# Recognition of a Ketosteroid Isomerase Homolog by a Two-Helix Minibinder

The target was a ketosteroid isomerase homolog from Flavobacteriaceae; the sequence given may be one domain of it. Every structure described here was computed, as was every gain, loss or neutral result, and nothing was measured.

Target sequence: MKKLVVYLFIGVLLSNCDVKVTQQNDIDDIKKALNQSAENWSRGDIEGFMDVYWKSEKLQFIGKKGITYGWNATLNNYKKKYATPDQMGTLIFKVLSTDFLAKNLYSLTGEYYLKRNSGDLNGIFTLIFKKIEGKWVIVSDHTQ

The surface covered by the binder was mostly strand. Its nonpolar part included I62, I67, L101, L105, I128 and V139, with Y69, T126 and H142 adding an aromatic ring, a hydroxyl group and an imidazole. Loops carrying K58, K64, K65 and K103 gave the margins positive charge. A binder for this surface therefore had to serve a greasy center and a polar, basic edge together.

The starting binder, a minibinder of 76 residues, was the first reference.

Starting binder sequence: SSESLEELKETYRNYRRDFAELLQRLLEEDEAEEESGDNSEEAQEEREQRRAMMELIMRQYQINMQLLQERMEAAQ

This is the structural model for those sequences.
């Protein structure tokens, strides 16, 4: 009887370690994808920056003035707003929190900093990452 | 910078409109999937993901609209 309780307790501990390792691996992969996106932006590659976004008409980009649906429309908006390398500047992300939402689905809240000679920008965002065909992509972006 | 009362009202109207539209799209996806009758593990995972996303998005819109209401009251 005491041996069974010990085995059940060890089993619970081992299961919790597996869950924590899996989620930490997912979070590390998500942060790596996000960092690669910022590096692509910072070298002037808007298309490469967009590789982290879900290539679908269902992609949601939520802003104060409206929602943009779709990868192509979102790319076009970025190209209009940041037409030159000087306007693009250097992009840095600071991750504030990550949350497990469901299997293969996480939220990430962070700050962006855009350093430009024409004037720095910053803001807060919440991203929803989904694993699609083995790749973590942003399916919803809510930038404040 | 301080936003005018009119700017706060416009942002609030945009959020309310956009929340209603997004919620409708998500509910239509739920309905279509339920009508398909697909009970596979993949379909259940998609459903759970959609509901978790919807709950987060709803909470964010509700928080933002509440903050806007407080700012509009303060601007009167």
């Amino acid at each position: 009887m005491k041996k069974l309780v010990v085995y059940l307790f060890i089993g619970v501990l081992l299961s919790n370690c597996d869950v924590k390792v899996t989620q930490q691996n997912d979070i590390d992969d998500i942060k790596k994808a996000l960092n690669q996106s910022a590096e692509n932006w910072s070298r002037g590659d808007i298309e490469g920056f967009m590789d982290v976004y879900w290539k679908s008409e269902k992609l949601q980009f939520i802003g104060k003035k409206g929602i943009t649906y779709g990868w192509n429309a979102t790319l076009n908006n970025y190209k209009k707003k940041y037409a030159t390398p000087d306007q693009m500047g250097t992009l840095i992300f600071k991750v504030l929190s990550t949350d497990f939402l469901a299997k293969n689905l996480y939220s990430l809240t962070g700050e962006y900093y855009l350093k430009r000679n024409s004037g720095d920008l910053n803001g807060i965002f919440t991203l929803i990452f989904k694993k699609i065909e083995g790749k973590w992509v942003i399916v919803s972006d809510h930038t404040q | 910078s301080s936003e005018s009362l009119e700017e706060l009202k416009e942002t609030y109207r945009n959020y309310r409109r956009d929340f209603a539209e997004l919620l409708q799209r998500l509910l239509e996806e739920d309905e279509a999937e339920e009508e398909s009758g697909d009970n596979s593990e993949e379909a259940q995972e998609e459903r759970e993901q959609r509901r978790a996303m919807m709950e987060l998005i709803m909470r964010q819109y509700q928080i933002n609209m509440q903050l806007l209401q407080e700012r509009m009251e303060a601007a009167q």

Two binder helices made the modelled interface. On helix 1, N14 and R17 hydrogen-bonded to the backbone of target K64 and K65, while L22 lay against Q60 and I67. On helix 2, A52, M53, L56 and I57 covered the nonpolar strands. Q49 hydrogen-bonded to the backbone of K103 and to K130, E46 formed a salt bridge with K130, and E45 hydrogen-bonded to N104.

1. The first candidate combined N14->D+E21->K on helix 1 with E45->I on helix 2. It was computed to be unfavorable, and the starting binder remained the reference. N14 had hydrogen-bonded to the backbone of target K64, but D14 made no lasting contact. K21 lost a light touch on Y69, and I45 kept its packing against K103 without the former hydrogen bond to N104. Contacts from R17, D18 and I57 also disappeared, although L22 gained Y69 and Q60 gained H142. The lost polar contacts probably outweighed these gains, but the three replacements were not separated.

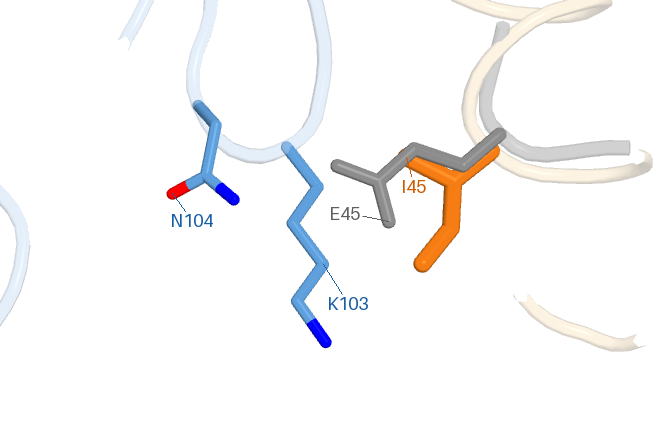
Close-up of E45->I near target residues K103 and N104, with the old side chain gray, the new one orange and the target residues blue. Throughout, dashed lines are the polar contacts of just the one model drawn; a bond that most other predictions lack is treated as absent in the text.

2. Two neighboring helix 2 positions changed in the next candidate, E46->P+E48->K. This pair was computed to be strongly unfavorable, so the reference stayed as it was. In the reference, E46 formed a salt bridge with target K130, and E48 only grazed A102. The changed binder could not be placed reliably on the target, so its new contacts cannot be read. Proline fits poorly inside a helix, which may have contributed along with the loss of negative charge beside K130. The effect of K48 remains unknown.

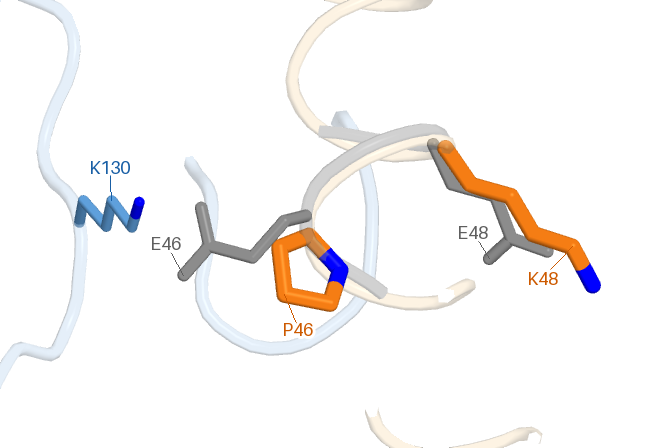
Close-up of E46->P+E48->K laid onto the earlier design's pose, with target residue K130 drawn.

3. On helix 1, the candidate E21->D+L23->M shortened an acid and exchanged one nonpolar side chain for another. It was computed to be favorable and became the new reference. E21 had made only slight contact with target Y69, whereas D21 hydrogen-bonded to it. Residue 23 touched nothing on the target before or after. Elsewhere, D18 gained a hydrogen bond to the backbone of I67 and L22 reached Y69, while R17 lost its bond to the backbone of K65. The new polar contact at Y69 is a plausible source of the gain, though M23 was never tested apart from it.

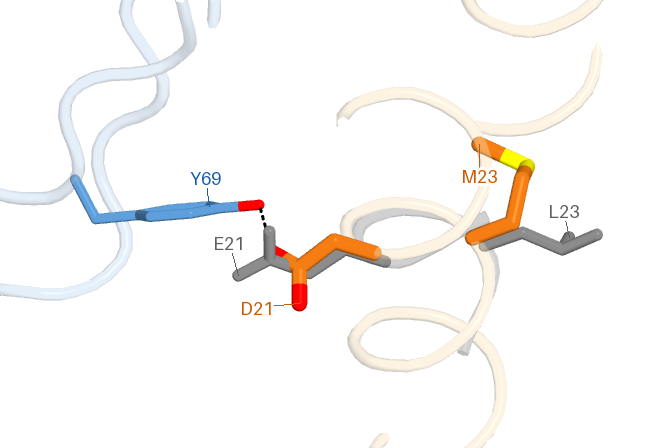
Close-up of E21->D+L23->M with target residue Y69 drawn.

4. The candidate D18->A+E45->L+Q69->E removed two acids that faced the target and added one further along helix 2. The combination was computed to be favorable, and all three replacements were carried forward. D18 had lain against G66 and I67 and hydrogen-bonded to the backbone of I67; A18 kept only the contact with I67. L45 still packed against K103 but gave up the hydrogen bond to N104. Residue 69 made no target contact in either form. Contacts from L22, Q49 and I57 were also lost, so the contact list does not explain the gain. One possible inference is that small, nonpolar alanine suited the ground beside I67 better than a charged side chain.

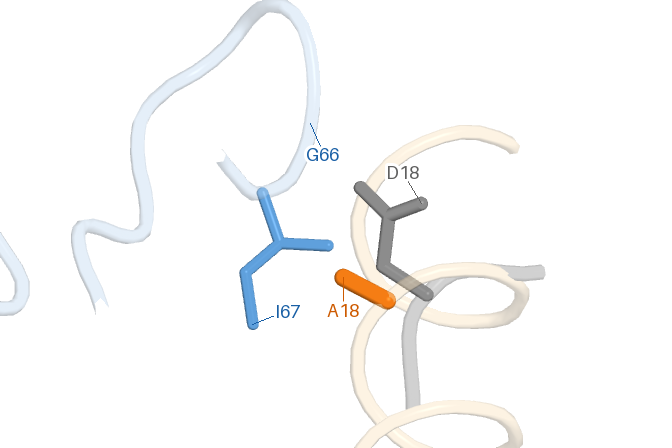
Close-up of D18->A with target residues G66 and I67 drawn.

5. One helix 1 replacement and two on helix 2 made up the candidate Y15->F+E46->K+Q60->G. It was computed to be strongly unfavorable and was not adopted. F15 kept the contact of Y15 with target H142 and added I62 and Q144. G60 touched T126 and H142 as lightly as Q60 had, while K46 lost the slight contact with K130. The whole binder shifted, however, and L45 lost K103 while Q49 lost L105 and its hydrogen bond to K130. Repulsion between K46 and K130 may have contributed, but the grouped replacements leave the cause open.

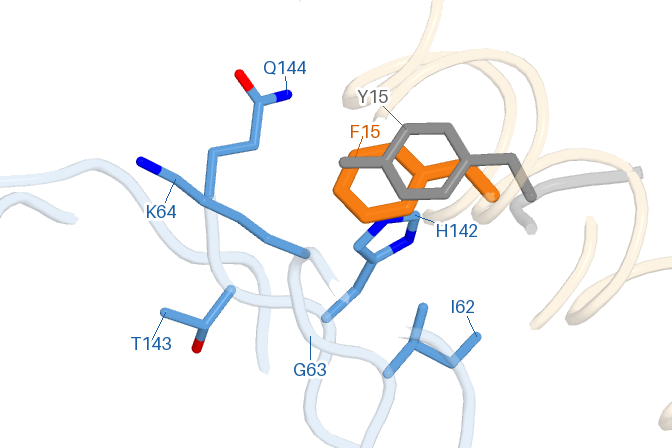
Close-up of Y15->F with target residues I62, G63, K64, H142, T143 and Q144 drawn.

6. In the candidate L22->Q+M58->T+M72->I, only the first replacement lay at a residue contacting the target. The result was computed to be neutral, and the reference was retained. L22 had packed against target Q60 and I67, and its backbone had hydrogen-bonded to Y69. Q22 hydrogen-bonded to Q60 and stayed against I67, but the backbone bond was no longer present. Residues 58 and 72 remained clear of the target. Glutamine's polar contact with Q60 may have offset what leucine had supplied, although small effects from the other two positions could also have canceled.

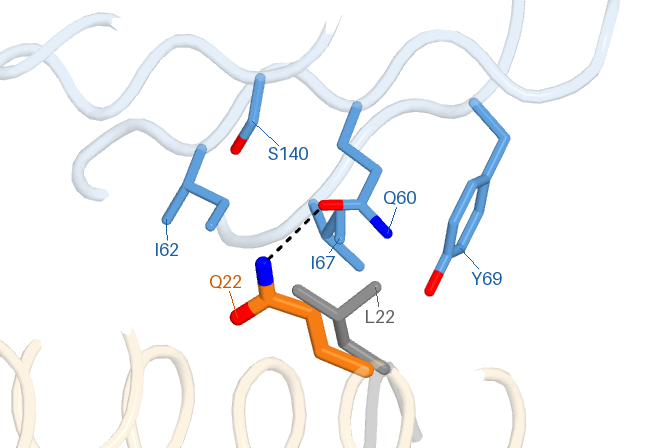
Close-up of L22->Q with target residues Q60, I62, I67, Y69 and S140 drawn.

7. The candidate L26->V+E46->L+A52->H altered one position on helix 1 and two on helix 2. Its computed effect was strongly unfavorable, and none of the replacements was kept. In the reference, L26 and E46 made only marginal contact with target Q60 and K130, while A52 packed directly against L101. The model gave no dependable placement for the changed binder. Histidine is larger and more polar than alanine, so crowding or poor matching beside L101 is a reasonable inference. The other two replacements cannot be excluded as causes.

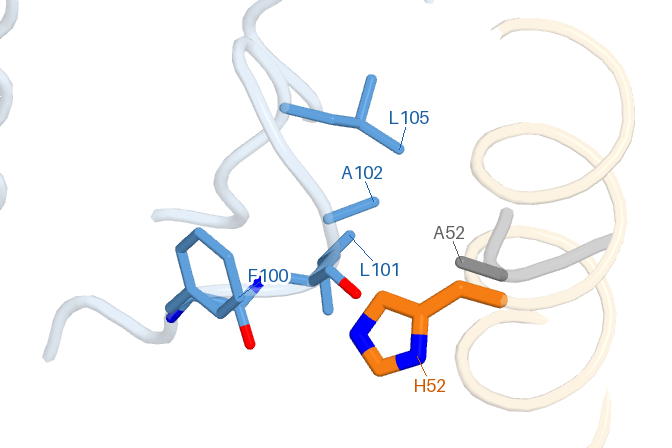
Close-up of A52->H laid onto the earlier design's pose, with target residues F100, L101, A102 and L105 drawn.

8. Three helix 2 positions changed in the candidate L45->E+L56->F+N64->Y. It was computed to be neutral, leaving the reference in place. E45 retained the packing against target K103 and added a salt bridge to it and a hydrogen bond to N104. F56 reached L101, S107, T126 and I128, where L56 had met only I128. Y64 kept the hydrogen bond to Q144 and gained packing against that residue and H142. A fuller set of contacts thus brought no predicted gain, and the contacts themselves do not show why.

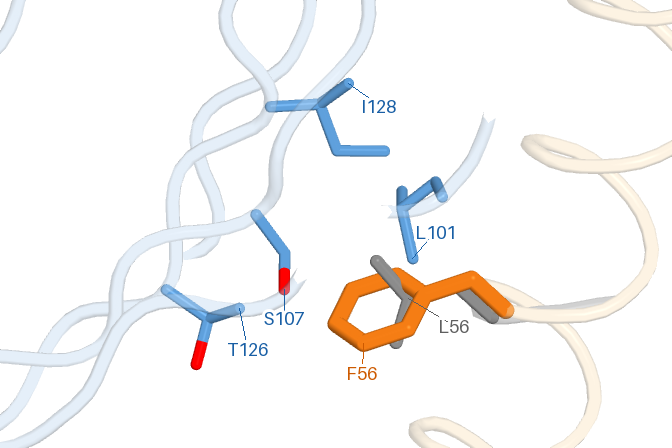
Close-up of L56->F with target residues L101, S107, T126 and I128 drawn.

9. Two adjacent nonpolar residues of helix 2 were altered in the candidate L56->I+I57->N. The pair was computed to be strongly unfavorable, and L56 and I57 stayed in the reference. I56 still packed against target I128. N57 touched Q60 and I128 as faintly as I57 had, with a slight added contact at S140. Y15 gained I62 and Q60 gained H142, so the contact list alone does not account for the loss. Polar asparagine may have been a poor substitute for isoleucine near I128, but the two replacements were tested only together.

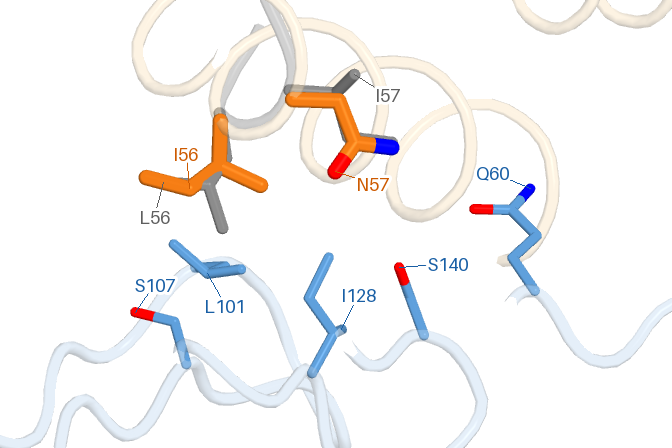
Close-up of L56->I+I57->N with target residues Q60, L101, S107, I128 and S140 drawn.

10. The candidate S2->N+T11->I+N64->V placed replacements in the leading loop and on both helices. It was computed to be neutral, so the reference did not change. Residue 2 made no target contact in either form, and I11 packed against K64 as T11 had. V64 lost the hydrogen bond of N64 to Q144 and retained only slight contact with Q144 and H142. Y15 gained I62, and A18 gained G66. These additions may have compensated for the lost polar contact, which did not appear essential in this setting.

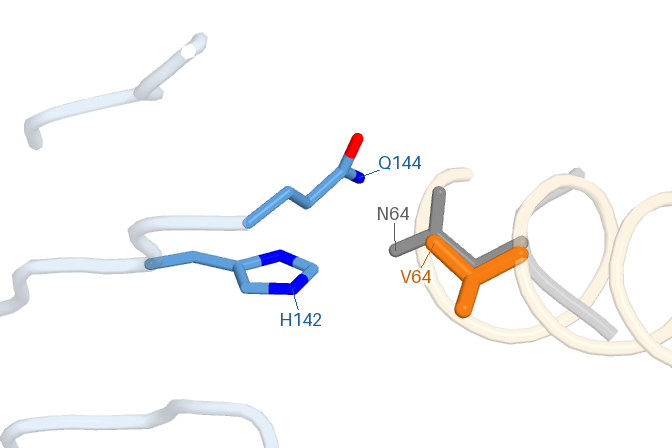
Close-up of N64->V with target residues H142 and Q144 drawn.

11. Positions on both helices changed in the candidate R25->N+L45->E+Q60->M. It was computed to be unfavorable and was set aside. R25 had packed against target Y69; N25 hydrogen-bonded to it instead. E45 kept its contact with K103 and gained a hydrogen bond to N104, while M60 packed more fully against T126 and H142 than Q60 had. L22 also gained I62 and Y69. Since nearly every listed change was a gain, the contacts do not explain the decline.

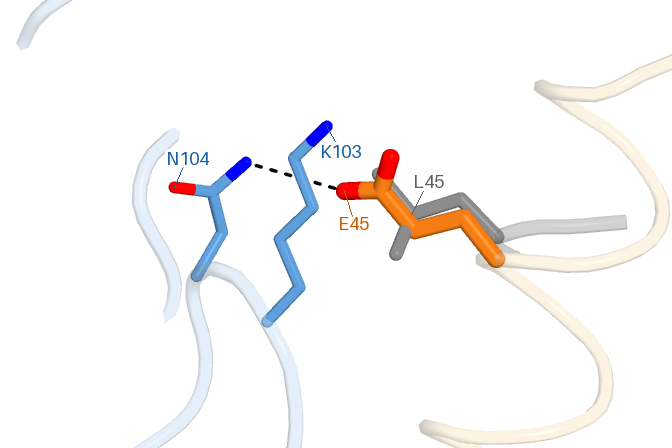
Close-up of L45->E with target residues K103 and N104 drawn.

12. The candidate Y15->M+A52->F+Q60->M brought a flexible side chain to helix 1 and two larger or less polar ones to helix 2. It was computed to be strongly unfavorable, and the reference was unchanged. Y15 had packed against target H142, A52 against L101, and Q60 had lightly touched T126 and H142. No trustworthy arrangement of the changed complex emerged. Replacing small A52 with bulky phenylalanine may have crowded L101, but the loss of the tyrosine ring is an equally open explanation.

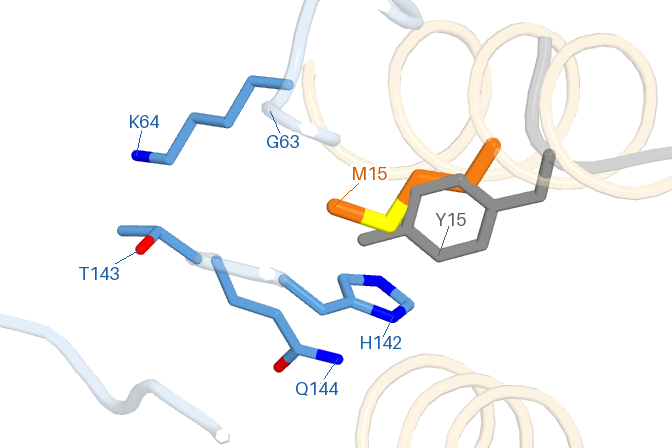
Close-up of Y15->M with target residues G63, K64, H142, T143 and Q144 drawn.

13. Three polar side chains were exchanged in the candidate Y15->N+E29->L+Q49->R. The outcome was computed to be strongly unfavorable, and all three original residues stayed. Y15 had lain against target H142, and E29 had formed a salt bridge with K58. Q49 had hydrogen-bonded to the backbone of K103 and to K130 while packing against L105. The position of the altered binder was too uncertain for replacement contacts to be assigned. Positive R49 would have faced a lysine-rich area, so charge repulsion is one possible cause among several.

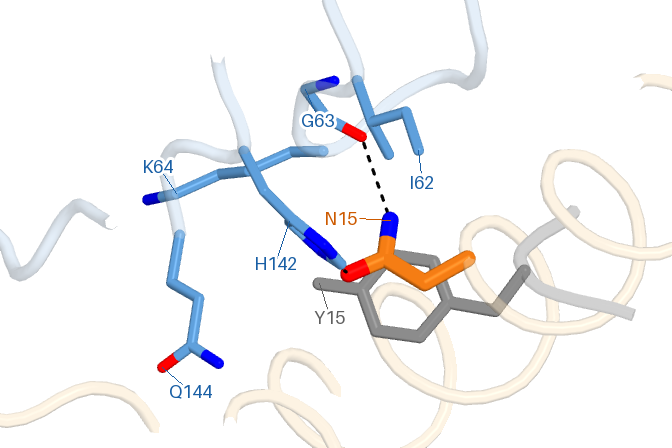
Close-up of Y15->N with target residues I62, G63, K64, H142 and Q144 drawn.

14. The helix 2 candidate E46->A+Q60->R removed one charge and introduced another. It was computed to be neutral, and neither replacement entered the reference. A46 gave up only the slight contact of E46 with target K130. R60 retained a light touch on T126 but lost the one on H142. Y15 gained I62, and A18 gained G66. Because the original contacts at 46 and 60 were weak, their loss may have cost little, although opposing effects could also have balanced.

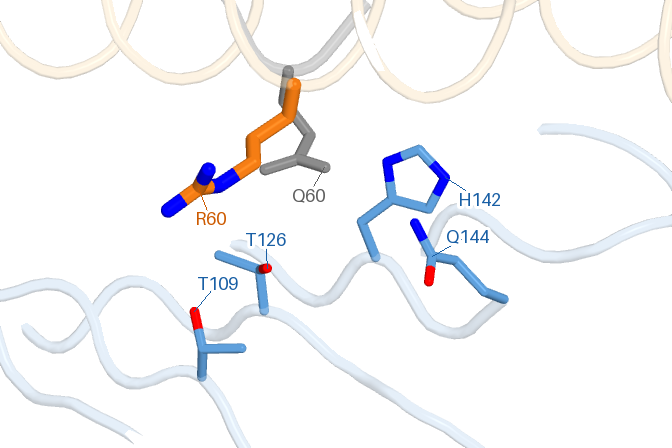
Close-up of Q60->R with target residues T109, T126, H142 and Q144 drawn.

15. The candidate D21->N+L22->W+L45->A changed two adjoining helix 1 residues and one on helix 2. It was computed to be strongly unfavorable, and the reference was kept. D21 had hydrogen-bonded to target Y69. L22 had packed against Q60 and I67, with its backbone bonded to Y69, and L45 had covered part of K103. The changed complex gave no reliable view of what replaced these contacts. Tryptophan is much larger than leucine and may have fitted poorly near I67, but the loss cannot be assigned to it alone.

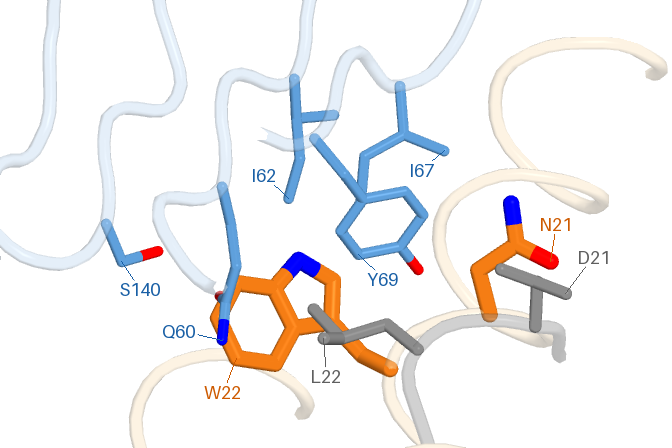
Close-up of D21->N+L22->W laid onto the earlier design's pose, with target residues Q60, I62, I67, Y69 and S140 drawn.

16. One nonpolar replacement on helix 1 and two aromatic ones on helix 2 formed the candidate T11->I+L56->F+Q60->H. It was computed to be favorable and became the new reference. I11 maintained the contact with target K64. F56 spread from I128 to L101, S107 and T126, while H60 packed against T126 and H142 and hydrogen-bonded to H142. Y15 and F19 gained I62, and A18 gained G66. The broader aromatic contact and the new polar link may both have helped. T11->I and L56->F had each appeared earlier in neutral combinations, but no candidate isolated Q60->H.

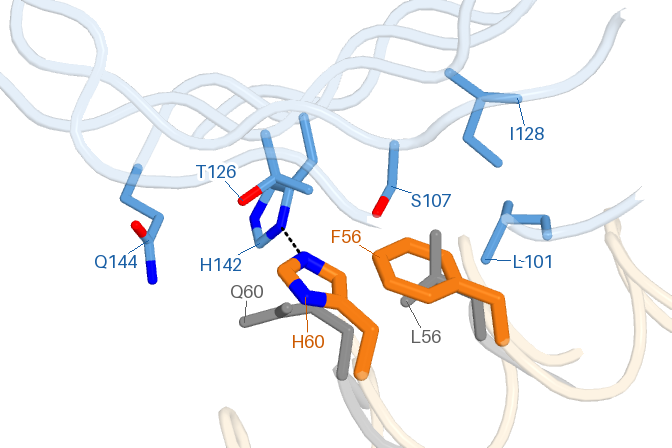
Close-up of L56->F+Q60->H with target residues L101, S107, T126, I128, H142 and Q144 drawn.

17. Helix 1 alone was altered in the candidate Y15->F+L22->K+E29->M. This set was computed to be strongly unfavorable, so the reference stood. F15 retained packing against target I62 and H142 but lost the hydrogen bond of Y15 to H142. K22 kept Q60 and gained a hydrogen bond to S140, yet no longer packed against I67. M29 lost a faint contact with K58. F19 also left I62 and H142, despite small gains from A18 and M53. Placing a charged side chain where leucine had met I67 is a likely contributor, but not a proven one.

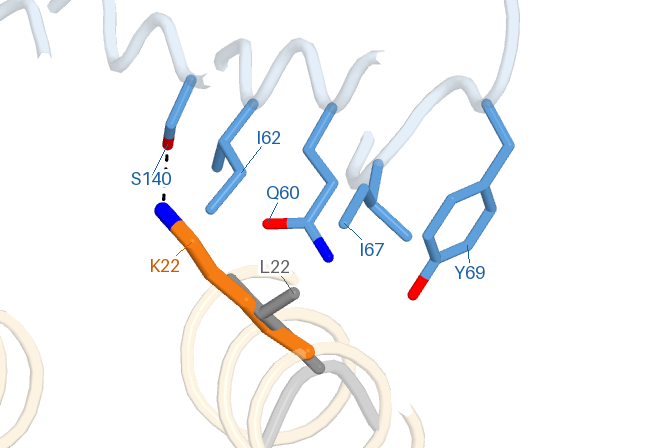
Close-up of L22->K with target residues Q60, I62, I67, Y69 and S140 drawn.

18. The candidate N14->E+L22->M+Q49->L affected polar and nonpolar contacts on both helices. It was computed to be strongly unfavorable and was not carried forward. N14 had hydrogen-bonded to the backbone of target K64 and packed against K65, while L22 had covered Q60 and I67. Q49 had bonded to the backbone of K103 and to K130, besides packing against L105. No clear binding arrangement was predicted after the replacements. Leucine at 49 could not supply the side-chain hydrogen bonds of glutamine, which offers a partial explanation.

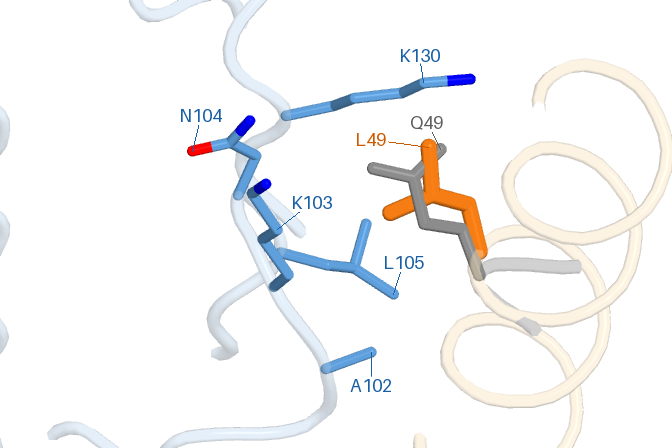
Close-up of Q49->L laid onto the earlier design's pose, with target residues A102, K103, N104, L105 and K130 drawn.

19. Two aromatic residues of helix 1 and one polar residue of helix 2 were replaced in the candidate Y15->A+F19->V+Q49->Y. It was computed to be strongly unfavorable, and the reference was again retained. A15 and V19 made no lasting target contacts, whereas Y15 and F19 had both packed against I62 and H142. Y49 kept the hydrogen bond to the backbone of K103 and the contact with L105, and added packing against A102 and K130, but lost the hydrogen bond to K130. L45 also left K103, while N64 gained a hydrogen bond to H142. The loss of two aromatic contacts probably mattered, though Y49 was never tested separately.

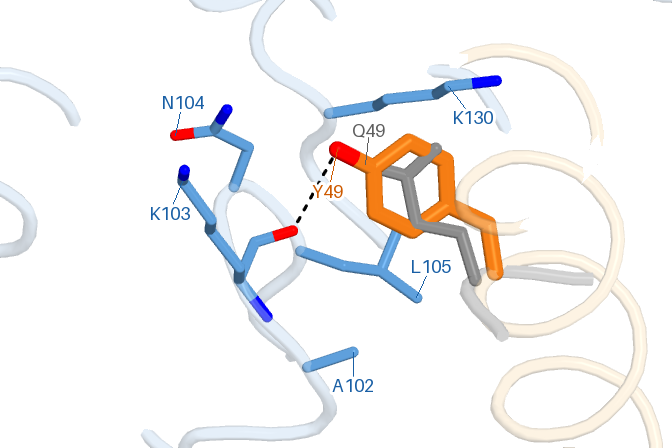
Close-up of Q49->Y with target residues A102, K103, N104, L105 and K130 drawn.

The best design overall was the reference established by T11->I+L56->F+Q60->H. It also carried E21->D, L23->M, D18->A, E45->L and Q69->E, and its computed improvement over the starting binder was large.

Final binder sequence: SSESLEELKEIYRNYRRAFADLMQRLLEEDEAEEESGDNSEEAQLEREQRRAMMEFIMRHYQINMQLLEERMEAAQ

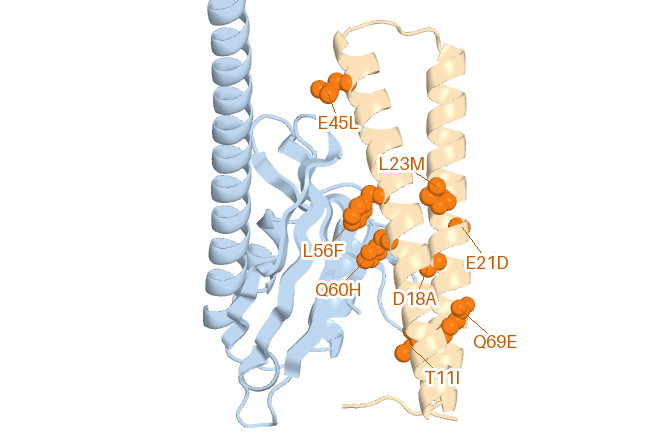
The whole final complex, with the target pale blue, the binder pale orange and the side chains that differ from the start shown as orange spheres.

**What this target wants from a binder**

On helix 1, the predictions favor tyrosine at 15 and phenylalanine at 19, which together cover target I62 and H142. Every candidate that replaced Y15 was strongly unfavorable, even when phenylalanine preserved the ring, but each also carried other replacements. N14 is favored for its side-chain bond to the K64 backbone; both acidic substitutes appeared in losing combinations. Aspartate at 21 suits Y69, and small alanine at 18 fits beside G66 and I67. At 22, leucine is the safest choice near Q60 and I67. Glutamine was tolerated, while lysine, methionine and tryptophan occurred only in strongly unfavorable sets.

On helix 2, the predictions favor glutamine at 49, where it serves the K103 backbone, L105 and K130 together. Arginine, leucine and tyrosine there all accompanied large losses. A small residue at 52 is favored against L101, and a nonpolar one at 57 near I128. Phenylalanine at 56 offers broad contact across L101, S107, T126 and I128, while histidine at 60 can engage T126 and H142. The benefit of these last two remains shared with T11->I.

Some positions appear more permissive. Residue 64 accepted tyrosine and valine in neutral combinations, and residue 46 accepted alanine, although proline, lysine and leucine there accompanied large losses. At 45, leucine belonged to a favorable set, but glutamate also gave a neutral one, so its advantage is uncertain.

The predictions therefore favor keeping the aromatic contacts around I62 and H142, a nonpolar center, and well-placed polar groups near the lysine-bearing edges. They advise against bulk beside L101, added positive charge near K103 and K130, and judging a replacement by its number of new contacts alone.